# Substitutions in a minibinder against a bacterial DUF2241 protein

The target, a DUF2241 domain-containing protein: MKSATDLDFLLQNLKPSILDDDFVFCNLGHELEKGLHLNPIACFHENEGWTMVITMKSALANKLVYESTFRCITLNVESSLNAVGLTATVAQALADKHISANVIAAYYHDHIFVPSNRAEDALVILKDLSDQCAT

The starting binder, 90 residues long: SNDYIIIRPEEEGEDEEIRFSAKQIKRLWKRLRKLAKKEEIGIILDPNYNEMDKDGNVPATVAVPADVPKKTIKAIRKVMREVAALPKNQ

The site centers on target residues Leu64 to Ser68, whose backbone pairs with the binder's second strand. Beside them, the target's Val24, Met56, Leu60 and Tyr66 form a hydrophobic patch, while its Thr69, Asn117 and Arg118 offer polar contacts. All structures and binding effects here come from computation, not from experiment.

Each design is compared with the running best, which is initially the starting binder.

## The paired strand and its flanking loops

The Gly42 to Leu variant's predicted affinity falls sharply. The binder's Gly42 sits in the loop before the paired strand, grazing target Leu60, Lys63 and Leu64, and with leucine no reliable complex is modelled. There may be no room for a large side chain, or the loop may need backbone angles that glycine adopts most easily.

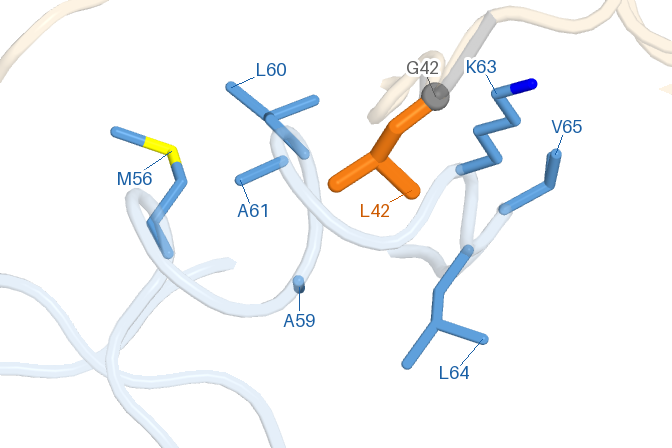
Gly42 to Leu overlaid on the earlier pose, with the old residue gray, the new one orange, and target residues including Leu60, Lys63 and Leu64 blue. These views use one predicted model apiece and draw its polar contacts as dashes; only those that persist from model to model count as bonds in the text.

Glu40 to Lys with Ile44 to Met is likely a major setback. The binder's loop residue Glu40 only brushes target Lys63, but its strand residue Ile44 rests against all four residues of the hydrophobic patch. The variant has no convincing placement. Flexible methionine may fit poorly, or lysine may repel Lys63; the effects cannot be separated.

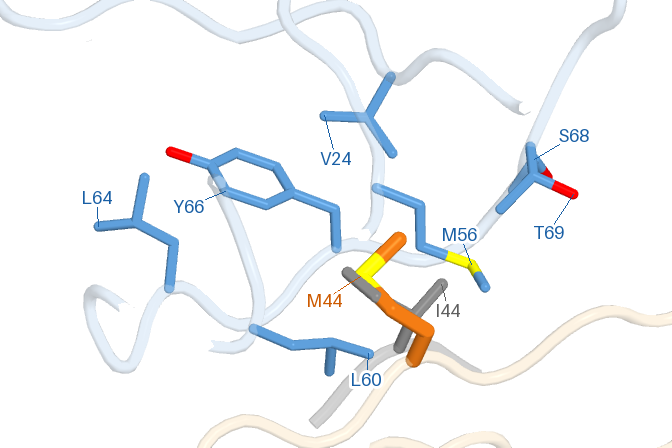
Ile44 to Met, with target Val24, Met56, Leu60 and Tyr66.

In silico, Leu45 to Phe with Asp46 to Gly should greatly lower affinity. The binder's Leu45 makes backbone hydrogen bonds to target Tyr66 and Ser68, and its Asp46 hydrogen-bonds to target Thr69. With both replaced, the binding mode is uncertain. Glycine removes the carboxylate and may loosen the strand, though the bulky ring could also be responsible.

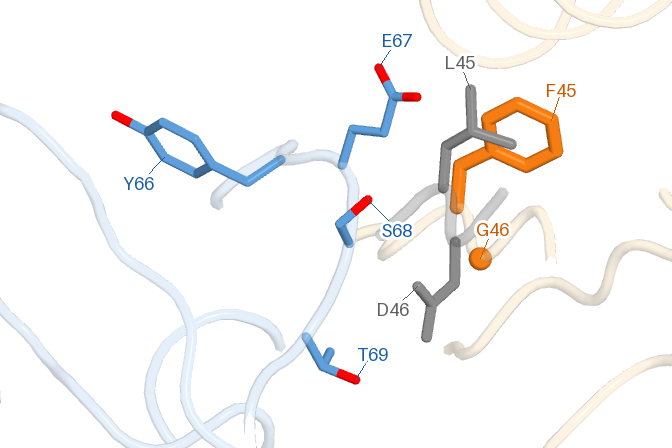
Leu45 to Phe and Asp46 to Gly, along target Tyr66 to Thr69.

Following Pro47 to Ile, the complex is predicted to be much less stable. Pro47 ends the binder's paired strand and leans on target Glu67, whereas isoleucine yields no dependable arrangement. Proline's rigid ring may hold this end of the strand in shape.

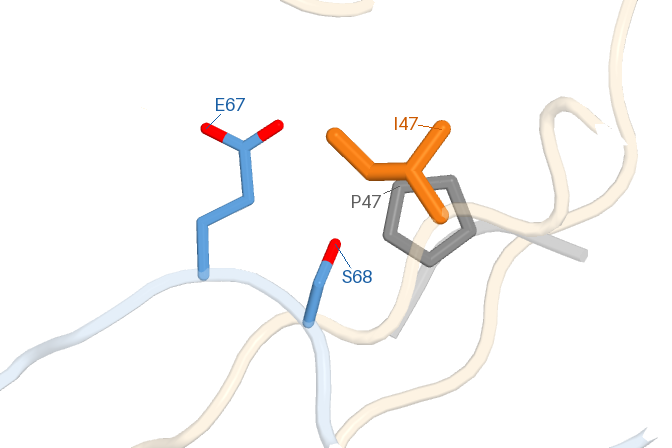
Pro47 to Ile, beside target Glu67 and Ser68.

Glu40 to Arg and Ile44 to Arg, when placed in the running best, shift predicted binding very unfavorably. The model cannot place this binder with confidence. Pushing a charge into the hydrophobic patch where Ile44 sat is the likelier problem, but an arginine near target Lys63 may contribute.

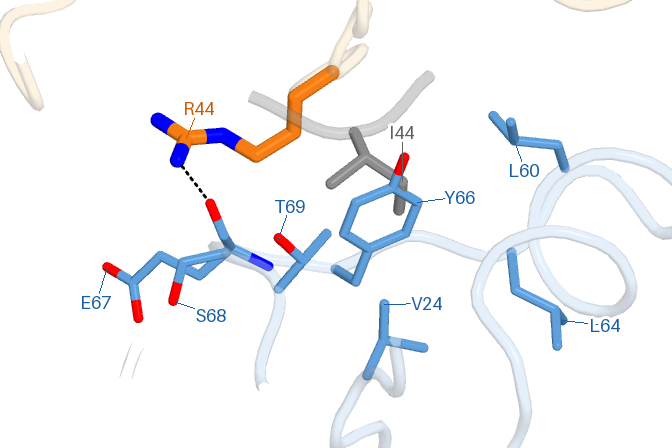
Ile44 to Arg, with target Val24, Leu60 and Tyr66.

With Ile44 to Val and Asn48 to Lys, computed affinity decreases. Valine offers the patch one carbon fewer, and lysine replaces a binder loop residue that hydrogen-bonds to target Asn117. The resulting structure is too uncertain to show which contacts survive.

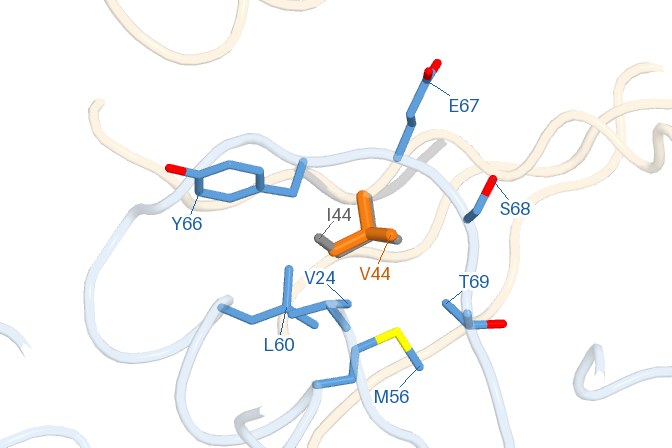
Ile44 to Val, with target Val24, Met56, Leu60 and Tyr66.

Ile41 to Gln is likely a setback. Either residue in this binder loop makes only glancing contact with target Lys63 and Val65, and the variant even gains a salt bridge from binder Glu40 to Lys63. The contacts do not explain the loss.

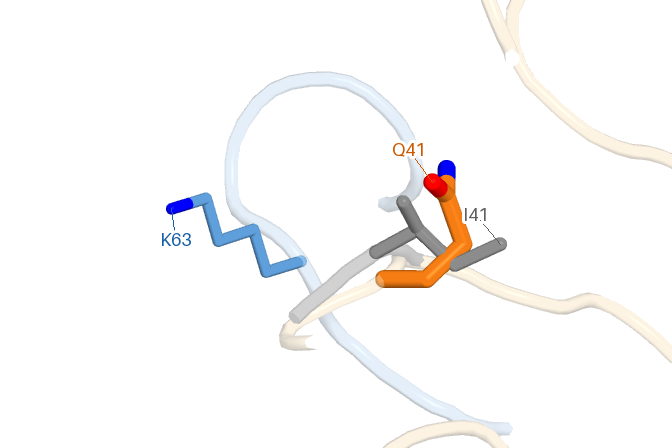
Ile41 to Gln, near target Lys63.

In silico, Asp15 to Gly with Ile44 to Val should lower affinity. Binder loop position 15 has no lasting target contact in either form. Val44 still meets target Val24, Met56 and Leu60 but loses Tyr66. Both valine designs fare worse, which suggests that isoleucine's extra carbon matters, although neither tests it alone.

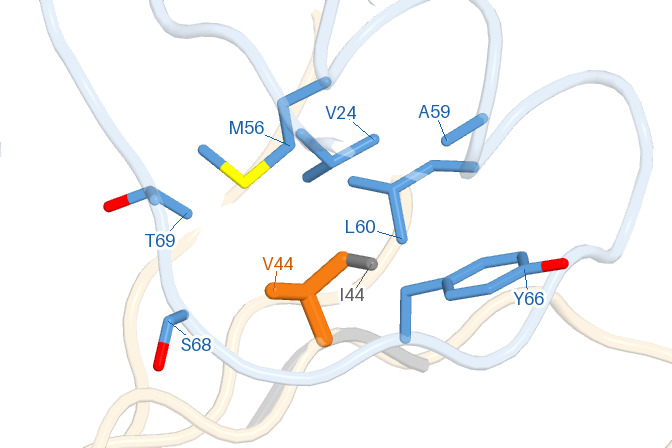
Ile44 to Val, amid target Val24, Met56, Ala59, Leu60 and Tyr66.

## Around target Val65

Following Ile43 to Leu, the modelled complex is more stable. This binder strand position keeps its backbone hydrogen bonds to target Leu64 and Tyr66, and its side chain now settles against target Val65. Leucine branches farther from the backbone, which probably allows that contact. A hydrogen bond from binder Tyr49 to target Glu67 disappears, apparently at an affordable cost. Leu43 joins the running best.

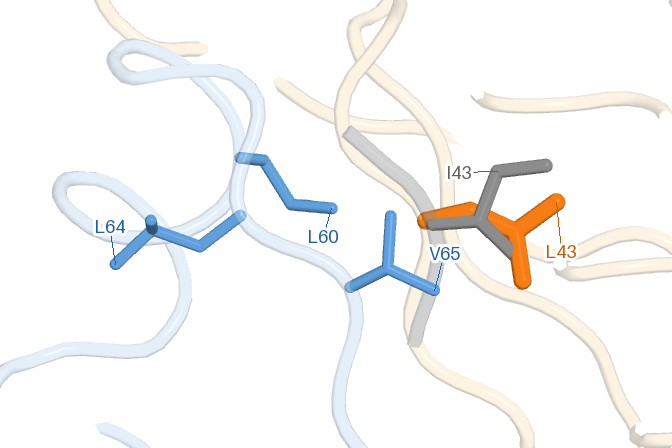
Ile43 to Leu, with target Leu60, Leu64 and Val65.

Arg33 to Glu and Ala36 to Lys, placed in that new running best, shift expected binding strongly for the worse. Both original residues lie on the binder's first helix and skim target Val65, and the variant gives no trustworthy complex. Lysine may crowd the valine, or the charge reversal may disturb the helix.

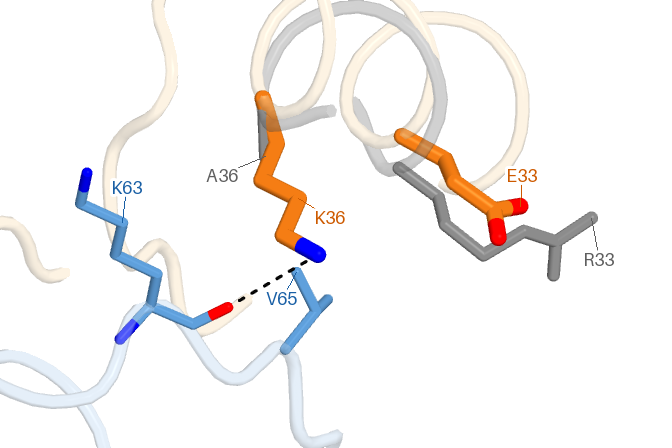
Ala36 to Lys and Arg33 to Glu, near target Lys63 and Val65.

## Target Thr69 and Asn117

The Asp46 to Gln variant's predicted affinity is about the same. The binder's aspartate contacts target Ser68 and hydrogen-bonds to both the backbone and side chain of target Thr69, while glutamine merely grazes target Met56 and Thr69. Why losing those bonds costs so little is unclear from the contacts. Asp46 stays in the running best.

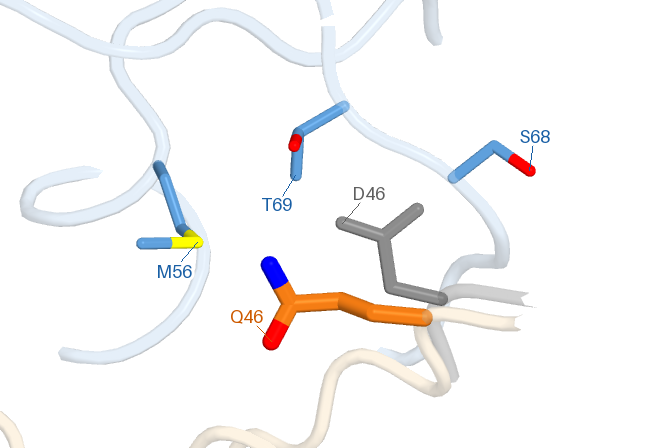
Asp46 to Gln, with target Met56, Ser68 and Thr69.

Asn48 to Lys on its own is likely a wash. Lysine gives up the hydrogen bond to target Asn117, and binder Asp46 loses part of its hold on target Thr69. However, binder Glu51 picks up a hydrogen bond to Asn117, which may compensate. The substitution is not kept, but its neutrality points to Val44 as the liability in their earlier pairing.

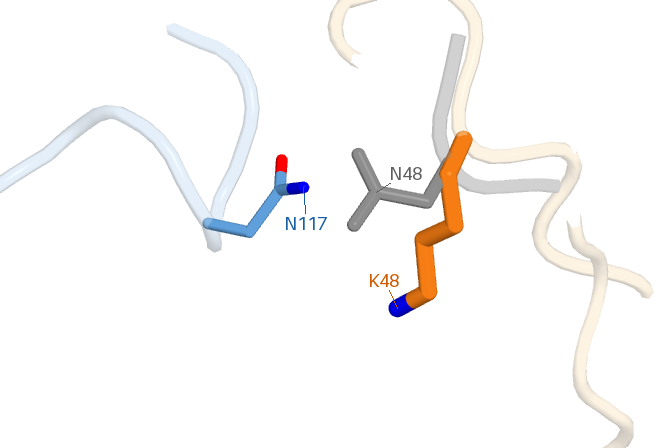
Asn48 to Lys, beside target Asn117.

## The patch around target Leu60

In silico, Ile44 to Ala should lower affinity substantially, and no well-defined complex emerges. A lone methyl group presumably cannot span the target's Val24, Met56, Leu60 and Tyr66 as isoleucine does. This design isolates binder position 44 and supports the idea that the patch needs filling.

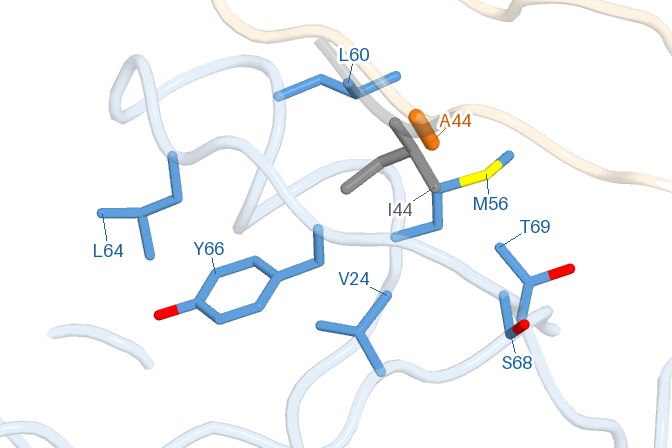
Ile44 to Ala, with target Val24, Met56, Leu60 and Tyr66.

Following Gly42 to Phe, the complex is expected to be far less stable. Glycine's light contacts with target Leu60, Lys63 and Leu64 give way to an unresolved binding mode. As with leucine, a bulky side chain seems not to fit this binder loop, despite the hydrophobic neighbors.

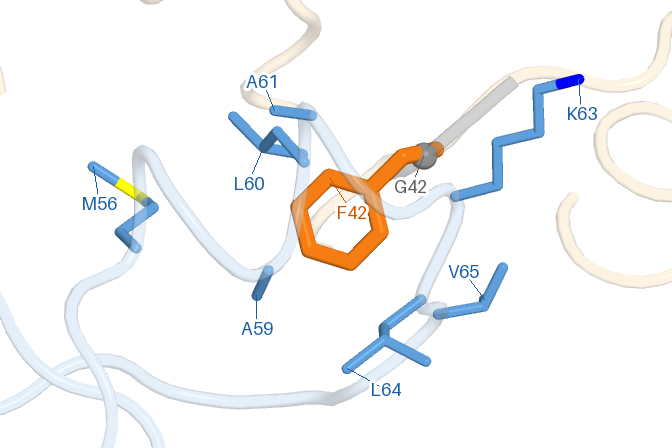
Gly42 to Phe overlaid on the earlier pose, with target Leu60, Lys63 and Leu64.

## The target's polar loops and Met56

Asp46 to Glu, when placed in the running best, favorably shifts predicted binding. Glutamate keeps the contact with target Ser68 and the hydrogen bonds to target Thr69, while binder Tyr4 loses its bond to target Asp22. No new contact accounts for the gain. Since the equally long glutamine brings no benefit, reach and a carboxylate may be needed together. Glu46 is carried forward.

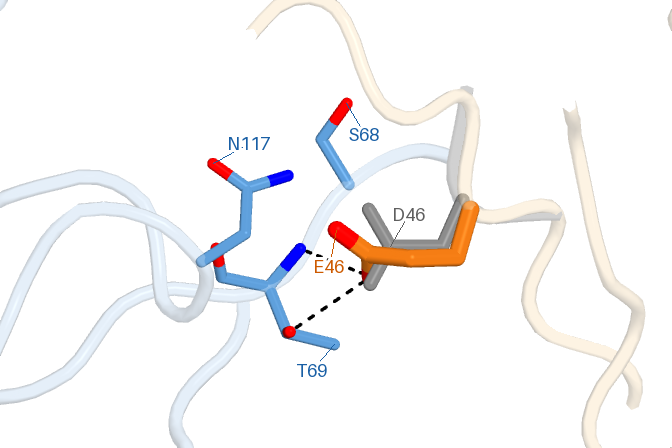
Asp46 to Glu, with target Ser68, Thr69 and Asn117.

With Asn50 to Gly and Ala63 to Ile, computed affinity increases, and both substitutions are kept. In the running best, Ala63 on the binder's third strand only brushes target Leu60, whereas isoleucine lies against target Met56. The binder's loop residue Asn50 hydrogen-bonds to target Arg118, which glycine hardly reaches, and binder Glu46 also loses its packing against target Ser68. The added hydrophobic contact plausibly outweighs these losses, but neither substitution is tested alone.

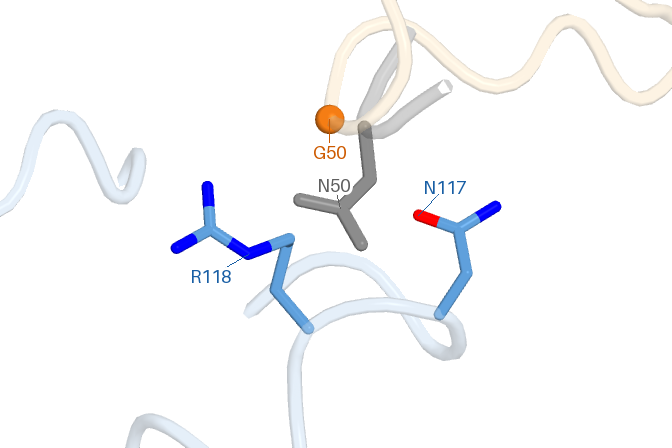
Asn50 to Gly, near target Asn117 and Arg118.

## The whole interface

The best design overall carries Ile43 to Leu, Asp46 to Glu, Asn50 to Gly and Ala63 to Ile. It is predicted to bind far better than the starting binder, with a confidently modelled interface.

Its sequence: SNDYIIIRPEEEGEDEEIRFSAKQIKRLWKRLRKLAKKEEIGLILEPNYGEMDKDGNVPATVIVPADVPKKTIKAIRKVMREVAALPKNQ

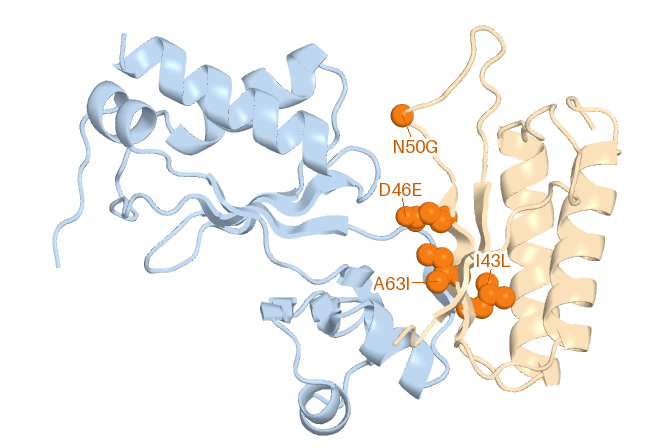
The whole final complex, with the target pale blue, the binder pale orange and side chains that differ from the start as orange spheres.

The predictions favor a binder strand whose positions 43 and 45 pair with the backbone of target Leu64, Tyr66 and Ser68, flanked by closely fitted nonpolar side chains. On one side, binder Ile44 covers target Leu60 and Tyr66, while binder Tyr4, Ile63 and Pro65 gather around target Met56 and Leu60. On the other, binder Leu43, Trp29 and Ala36 meet target Val65.

At the strand's ends, the models prefer glycine at binder position 42, glutamate at 46 facing target Thr69, and proline at 47. The polar contacts from binder positions 48 and 50 look more negotiable. The predictions argue against bulk at 42, replacing Ile41 with glutamine, and shrinking Ile44. On the weaker evidence of paired substitutions, they also disfavor methionine or arginine at 44, Phe45 with Gly46, and Glu33 with Lys36.